Nanobody variants against a HicA family toxin

The target is a type II toxin-antitoxin system HicA family toxin: MPKLPRANALKHIAAFNRAGLVENHIEGSHHILVKSGSQIHLSIPVHSGKDLGIGLLRRLIEKAGMTHEEYCMYFSKKR

The starting nanobody, numbered sequentially along its chain: QLQLVESGGGLVQPGGSLRLSCAASGFTFSSYDMAWVRQPHGKGLEYIATIFLSDSGTWYSDSVKGRFTISRDNAKNTLYLQMNSLKPEDTAMYYCARLRMSFDRISVDYKGQGTQVTVSS

Modelled complex:
Amino acid sequence: MPKLPRANALKHIAAFNRAGLVENHIEGSHHILVKSGSQIHLSIPVHSGKDLGIGLLRRLIEKAGMTHEEYCMYFSKKR
Amino acid sequence: QLQLVESGGGLVQPGGSLRLSCAASGFTFSSYDMAWVRQPHGKGLEYIATIFLSDSGTWYSDSVKGRFTISRDNAKNTLYLQMNSLKPEDTAMYYCARLRMSFDRISVDYKGQGTQVTVSS
């Protein structure tokens, strides 16, 4: 299994955006991302100065229907 | 007609280097994310390096990171793989691949015939 990147939540949200998940709304500190035509909702906590936890990231990737390898490719793509 | 033609494979000793090339034709090369994938004998395909269009970066598998470098020349419609510090484990058929990166899926939509790389004493 490829190593998942350690980064703040905003960088991970950008990677999910490249994979087609878009912000639906914000609830407190959580950004709610959805995929068009799908029941998938990701709740991503955003805390200044903290990396997103790897355990939570793993669950988010799997809930979005991606392999870890696919996620790392989206994370590495800067646009 | 869409073609991807790999070259540059061969037999090399461990620790050696090879440079693979892939000549692309029949599509607008500069409009596609591209990859090298490999298949060791009797095993499945493995993505090893990806290069994203418009200076959007690269990705490397952990097995090759730091040893292999993917590059492209859009003016020549050519994809490259510089392979350094080769190991017996790198022995495989190497394919140039055109990627389709859609929502929540990355897939190979076209793959060339491949070029064999054999790393042996």

All structures and effects on binding described here are computed, and none has been tested by experiment.

1. D33R replaces the binder's Asp33, which forms a salt bridge with target Lys77. Once D33R is in the sequence, predicted affinity is far lower than for the starting design, which remains the template for further edits. The variant has no reliable modeled placement, probably because arginine removes the charge pair and sets a positive group beside the lysine.

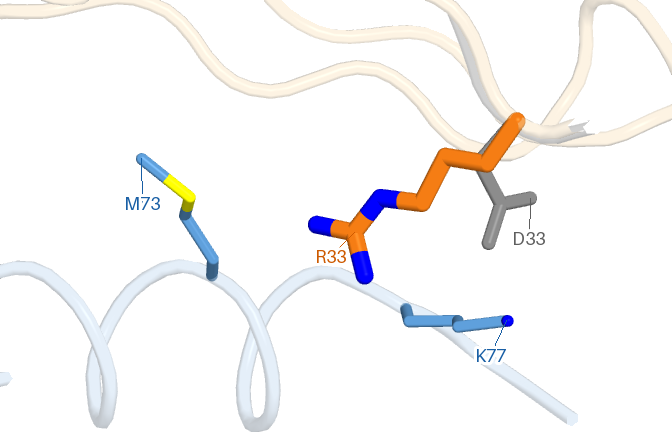
D33R on the template's pose, with the old side chain gray, the new one orange, and target Met73 and Lys77 blue. Here and below, any dashes link polar atoms that lie close in one sampled model; the description keeps to bonds found in a majority of the models.

2. S56G removes the side chain of binder Ser56, whose backbone hydrogen-bonds to the backbone of target Lys78. In the S56G variant, the binder's predicted hold on the target is about the same, and the template is kept. Gly56 makes the same bond, which suggests that the serine side chain adds little here.

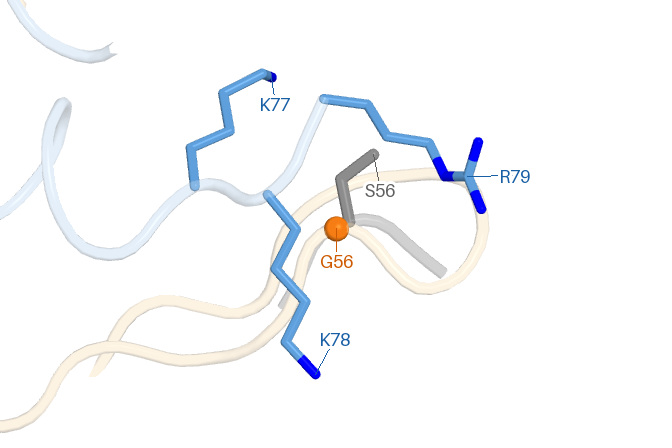
S56G beside target Lys77, Lys78 and Arg79.

3. W59L changes binder Trp59, which lies against target Glu69, Cys72, Met73 and Ser76. The predicted binding outcome, compared with the template, is a large loss, and the edit is dropped. No dependable complex emerges. Leucine is still hydrophobic, but is probably too small to cover the stretch of helix that the indole ring spans.

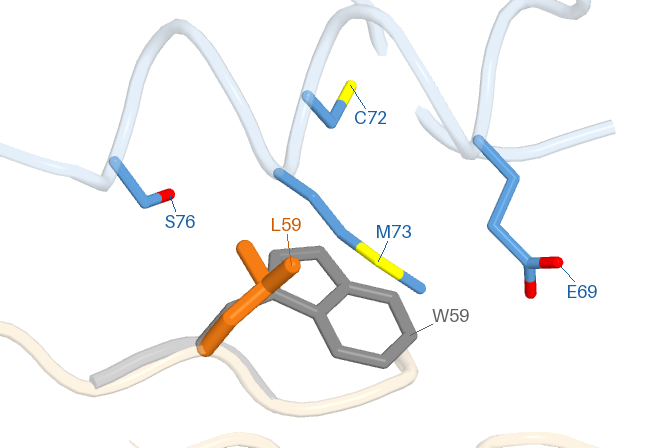
W59L on the template's pose, with target Glu69, Cys72, Met73 and Ser76.

4. Consider T58E with W59S. Binder Thr58 only grazes target Ser76, while its neighbor Trp59 covers the adjoining helix surface. Relative to the template, predicted affinity is sharply lowered, and neither edit is kept. The new contacts are uncertain. Losing the tryptophan could be enough, as in step 3, so the glutamate's effect is unknown.

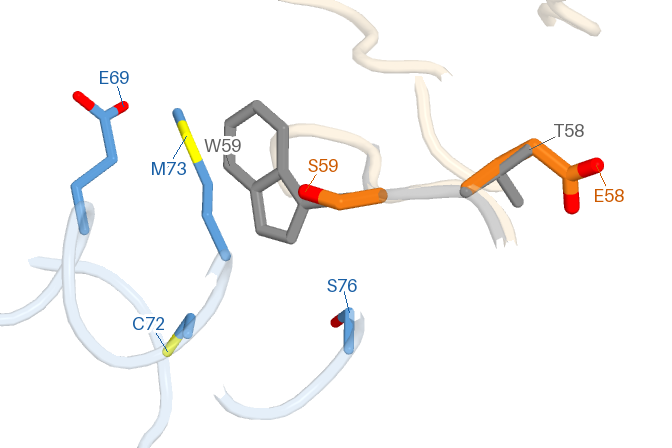
W59S and T58E on the template's pose, with target Glu69, Cys72, Met73 and Ser76.

5. S56G returns alongside I106G. Binder Ser56 bonds to the backbone of target Lys78, and binder Ile106 rests on target Glu70, Met73 and Tyr74. With both glycines in the sequence, expected affinity is far lower, and the template stays. The binder has no clear position. Since S56G alone changes little, the likely cause is the loss of isoleucine's nonpolar packing.

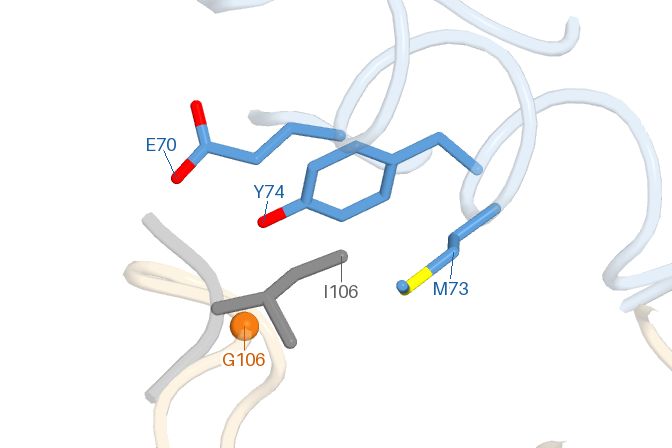
I106G on the template's pose, with target Glu70, Met73 and Tyr74.

6. W59R and D104R replace the binder's Trp59, which covers the helix around target Met73, and its Asp104, which forms a salt bridge with target Lys35. In this variant, the modeled hold is much weaker, and both edits are discarded. No trustworthy arrangement is found. Losing the aromatic face and putting a positive charge near Lys35 could each hurt, and this step cannot separate them.

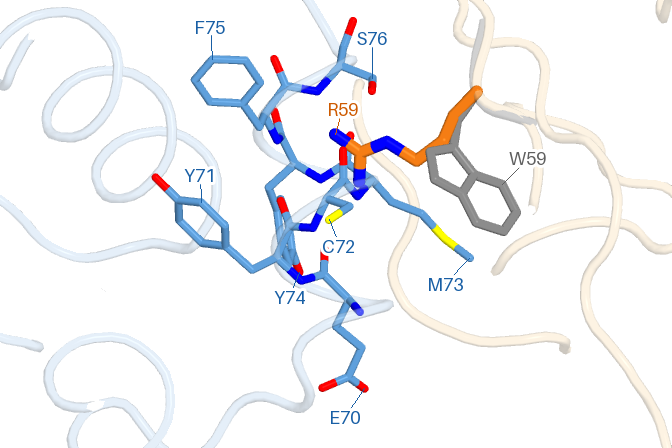
W59R on the template's pose, with target residues Glu70 through Ser76.

7. F52D and I106L alter two binder residues that meet target Met73. Phe52 also contacts target Ser76 and Lys77, and Ile106 target Glu70 and Tyr74. Against the template, the computed outcome is a large loss in binding, so the pair is dropped. The interface is unresolved. Aspartate plausibly suits the methionine poorly, though leucine's different branching may also matter.

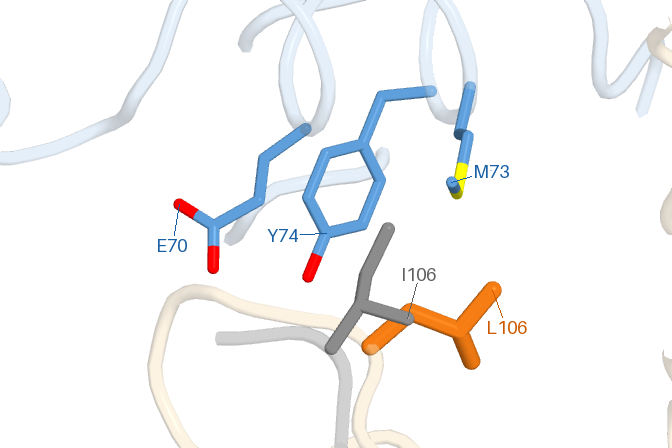
I106L on the template's pose, with target Glu70, Met73 and Tyr74.

8. Consider I106H, a single edit of the binder isoleucine that sits against target Glu70, Met73 and Tyr74. Relative to the template, predicted affinity is greatly lowered, and isoleucine is retained. The variant cannot be placed with confidence. A flat, polar imidazole is probably a poor substitute for a branched hydrocarbon against methionine and tyrosine.

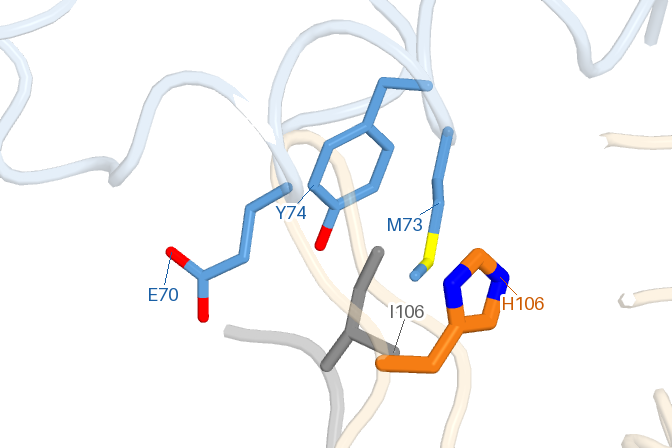
I106H on the template's pose, with target Glu70, Met73 and Tyr74.

9. F103G removes the ring of binder Phe103, which leans on target Gly20. Once F103G is in the sequence, predicted affinity is far higher, and this variant becomes the template. Gly103 only skims target Arg18, Ala19, Gly20 and Tyr74. Binder Ile106 gains a backbone hydrogen bond to target Glu70, while binder Met101 loses its packing against target Lys77 and binder Ser102 its backbone bond to target Tyr74. These contacts hardly explain so large a gain. The bulky ring may have kept the loop from settling comfortably.

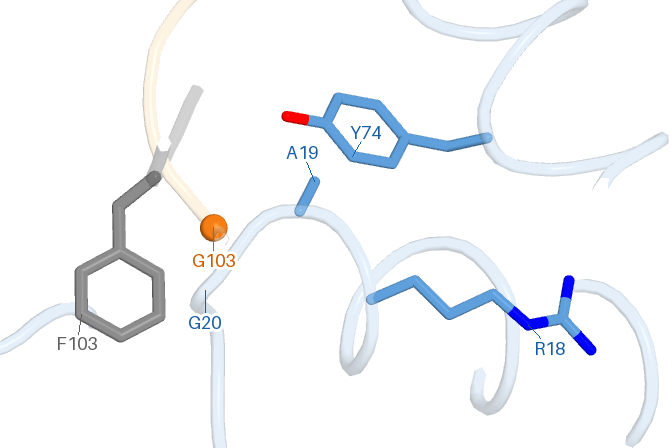
F103G beside target Arg18, Ala19, Gly20 and Tyr74.

10. T50A, S56F and T58D come together. Binder Thr50 and Thr58 lightly touch target Met73 and Ser76, respectively, and binder Ser56 bonds to the backbone of target Lys78. In this variant, the predicted hold is much weaker, and the template is unchanged. No convincing pose results. Phenylalanine might crowd the backbone pairing, or the threonines might support neighboring binder residues, but no edit is isolated.

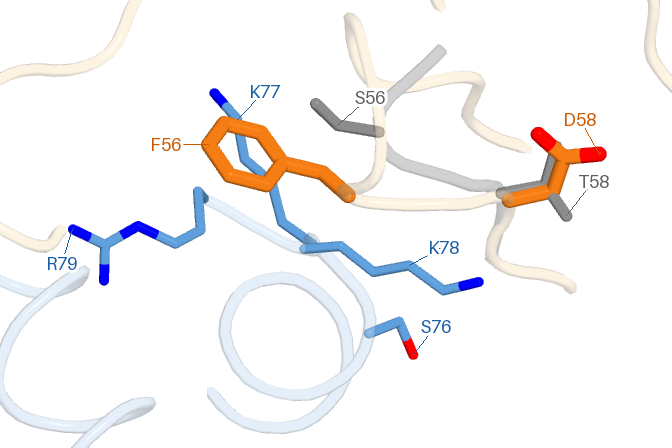
S56F and T58D on the template's pose, with target Ser76 through Arg79.

11. D33Y, W59G and M101F change the binder's Asp33, paired with target Lys77, its Trp59, on the target helix, and its Met101, now against target Met73 and Tyr74. The predicted binding outcome relative to the template is a large loss, and none is carried forward. New contacts cannot be assigned. Removing both the salt bridge and the indole is probably enough, leaving Phe101 unjudged.

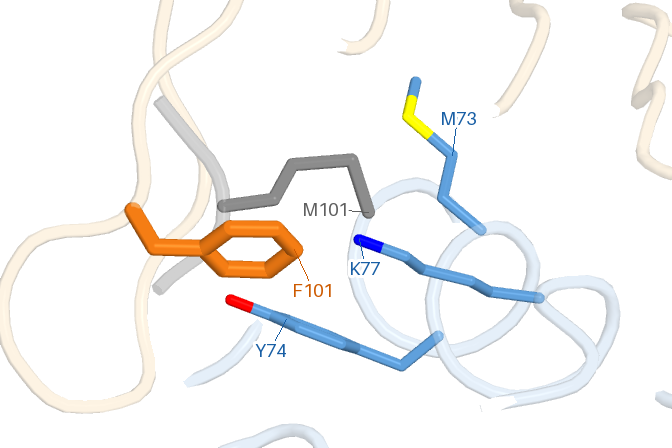
M101F on the template's pose, with target Met73, Tyr74 and Lys77.

12. Consider D33W, F52E and G103Y. Binder Asp33 pairs with target Lys77, binder Phe52 contacts target Met73, Ser76 and Lys77, and binder Gly103 brushes the region around target Ala19. Computed affinity falls far below that of the template, which is kept. The binding geometry is uncertain. The edits remove a charge pair, swap a packing ring for an acid and restore bulk at position 103, and any of these could contribute.

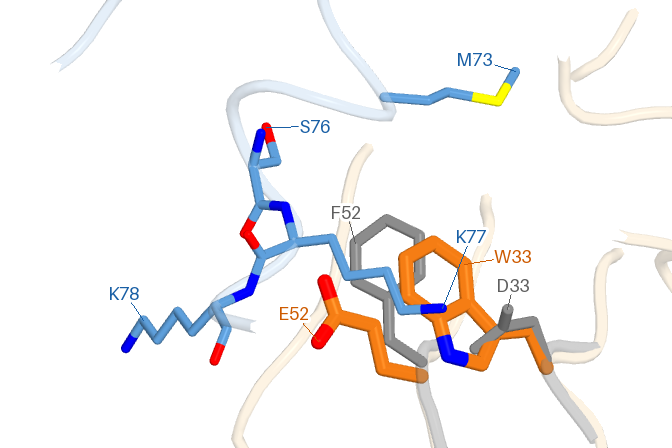
F52E and D33W on the template's pose, with target Met73, Ser76, Lys77 and Lys78.

13. W59L, M101Q and I106F replace the binder's Trp59, Met101 and Ile106, which all press against target Met73, the latter two also reaching target Tyr74. With these edits in place, expected affinity is far lower, and all are discarded. The model gives no reliable contacts. W59L is already costly alone in step 3, so little can be inferred about glutamine or phenylalanine.

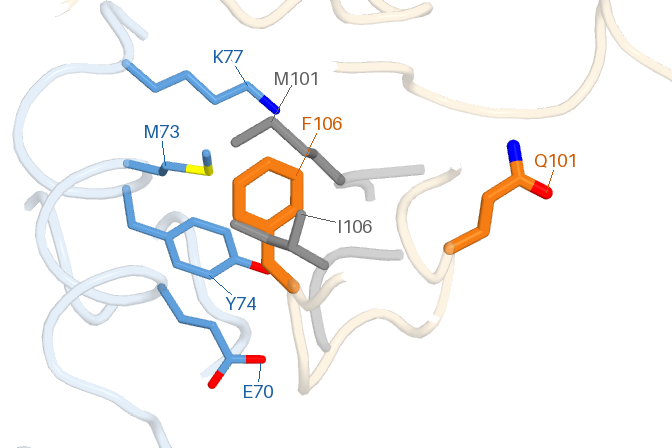
I106F and M101Q beside target Glu70, Met73, Tyr74 and Lys77.

14. I106K puts a charge at binder Ile106, which contacts target Glu70, Met73 and Tyr74 and now also bonds to Glu70 through its backbone. In the I106K variant, the predicted hold is much weaker, and the template stands. No clear pose emerges. Although lysine could in principle pair with the glutamate, this site seems to need nonpolar packing, in line with the glycine and histidine variants.

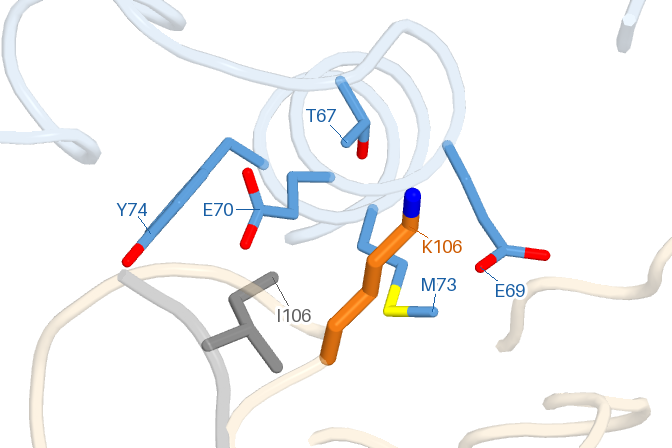
I106K on the template's pose, with target Thr67, Glu69, Glu70, Met73 and Tyr74.

15. F52Y and M101H change binder Phe52, against target Met73, Ser76 and Lys77, and binder Met101, against target Met73 and Tyr74. Compared with the template, the modeled outcome is a large loss in binding, and the pair is dropped. The placement is unreliable. Both edits add polar groups near Met73, which may be unfavorable, but either could be responsible.

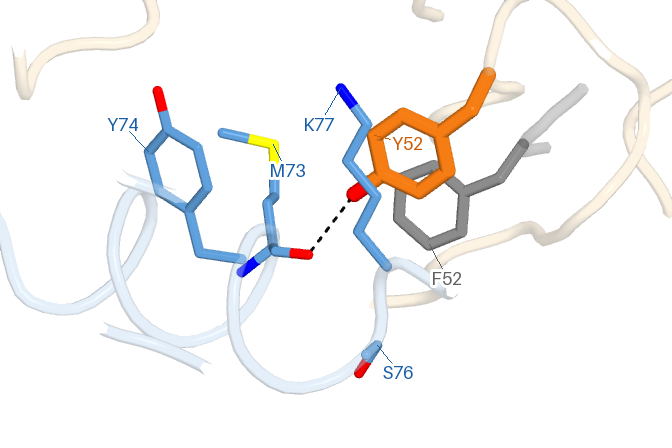
F52Y beside target Met73, Tyr74, Ser76 and Lys77.

16. Consider F52W with G103D. Binder Phe52 lies against target Met73, Ser76 and Lys77, while binder Gly103 makes only glancing contact near target Ala19 and Tyr74. Predicted affinity is neither clearly raised nor lowered, so the template stays. Trp52 keeps the packing and adds a hydrogen bond to Ser76, and Asp103 finds no steady partner. The pose shifts: binder Thr50 now packs against target Met73, and binder Asp62 meets target Pro2 and makes a backbone hydrogen bond to target Glu69. The binder loses the bonds from its Ser56 to target Lys78 and its Ile106 to target Glu70, along with the contact of its Met101 with target Tyr74. The gains and losses may roughly cancel.

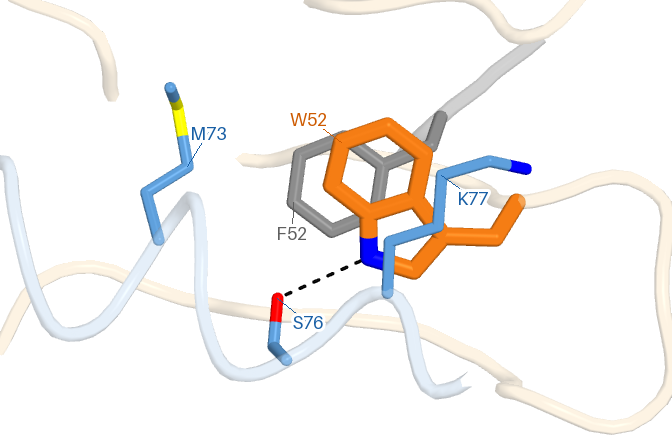
F52W beside target Met73, Ser76 and Lys77.

17. S54D and S56G change binder Ser54, which has no consistent target contact, and binder Ser56, the backbone partner of target Lys78. Once both are in the sequence, predicted affinity is higher, and the variant becomes the template. Gly56 keeps the backbone bond, and Asp54 just reaches target Arg79. Because S56G alone is about neutral on the earlier template, the aspartate is the likelier source, perhaps through attraction to the target's basic tail.

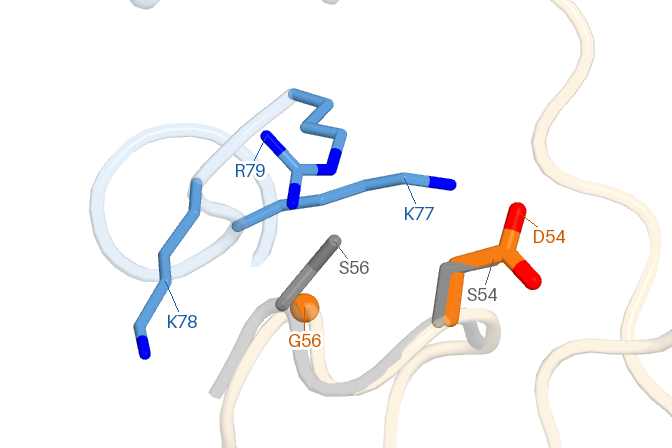
S56G and S54D beside target Lys77, Lys78 and Arg79.

18. L53Y, S102G and D104G come together. Binder Leu53 has no steady contact, binder Ser102 grazes target Tyr74, and binder Asp104 has a salt bridge with target Lys35 and a backbone hydrogen bond to Tyr74. In this variant, the predicted hold is stronger, and it becomes the template. Tyr53 lightly touches target Arg79, with which binder Asp54 now forms a salt bridge. Gly102 gains a backbone bond to Tyr74, while Gly104 keeps its own and gives up the salt bridge, bonding instead to the backbone of target Ala19. Binder Gly103 gains a backbone bond to Lys35, binder Met101 regains contact with target Lys77, and binder Arg105 loses its packing against target Glu70. A run of glycines may let the loop's backbone approach more closely, but the credit belongs to the edits as a group.

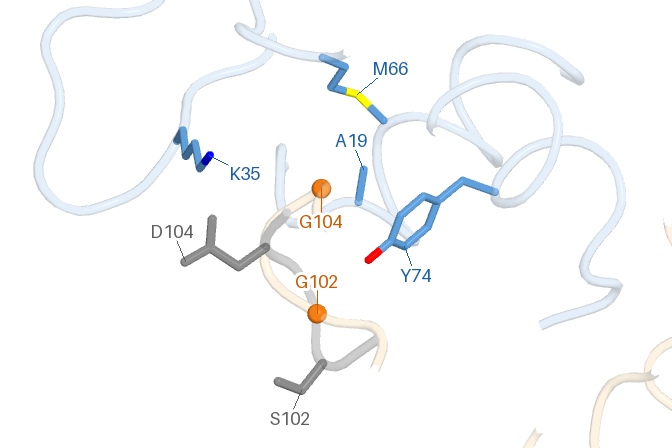
D104G and S102G beside target Ala19, Lys35, Met66 and Tyr74.

The best design overall carries L53Y, S54D, S56G, S102G, F103G and D104G. Its interface is modeled with confidence, and it is predicted to bind far better than the starting nanobody.

Final sequence: QLQLVESGGGLVQPGGSLRLSCAASGFTFSSYDMAWVRQPHGKGLEYIATIFYDDGGTWYSDSVKGRFTISRDNAKNTLYLQMNSLKPEDTAMYYCARLRMGGGRISVDYKGQGTQVTVSS

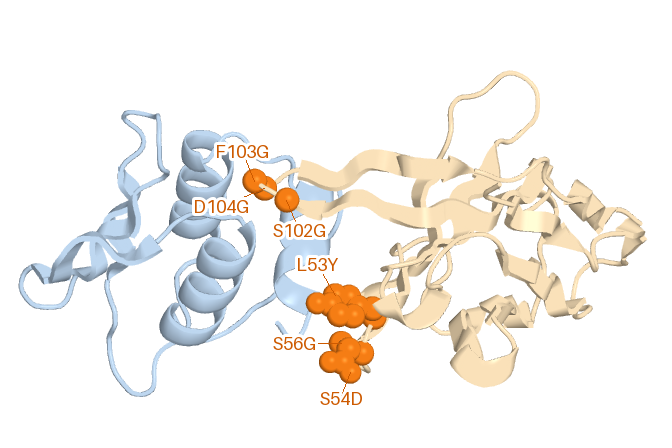
The whole final complex, with the target pale blue, the binder pale orange, and side chains that differ from the start as orange spheres.

The predictions favor a binder that covers the target helix around Met73 and Tyr74 with aromatic and other nonpolar side chains. The binder's Tyr47, Phe52, Trp59, Met101 and Ile106 provide this cover, and single edits give the clearest support for the broad ring at 59 and the branched hydrocarbon at 106. Position 52 appears to accommodate tryptophan too, though that variant carries a second edit and sits differently.

Around this patch, the models favor complementary charges: binder Asp33 with target Lys77, binder Asp54 with target Arg79, and, in the final complex, binder Arg105 with target Glu70. Binder positions 56 and 102 to 104 work through their backbones, and small residues suit them. Serine or glycine at 56 pairs with target Lys78, and the glycine run bonds to target Ala19, Lys35 and Tyr74.

On the binder, the predictions argue against a positive charge at 33, a smaller side chain at 59, glycine or a polar or charged residue at 106, and a bulky ring at 103. Added polarity at 52 and 101 also looks risky, although it appears only in combined edits.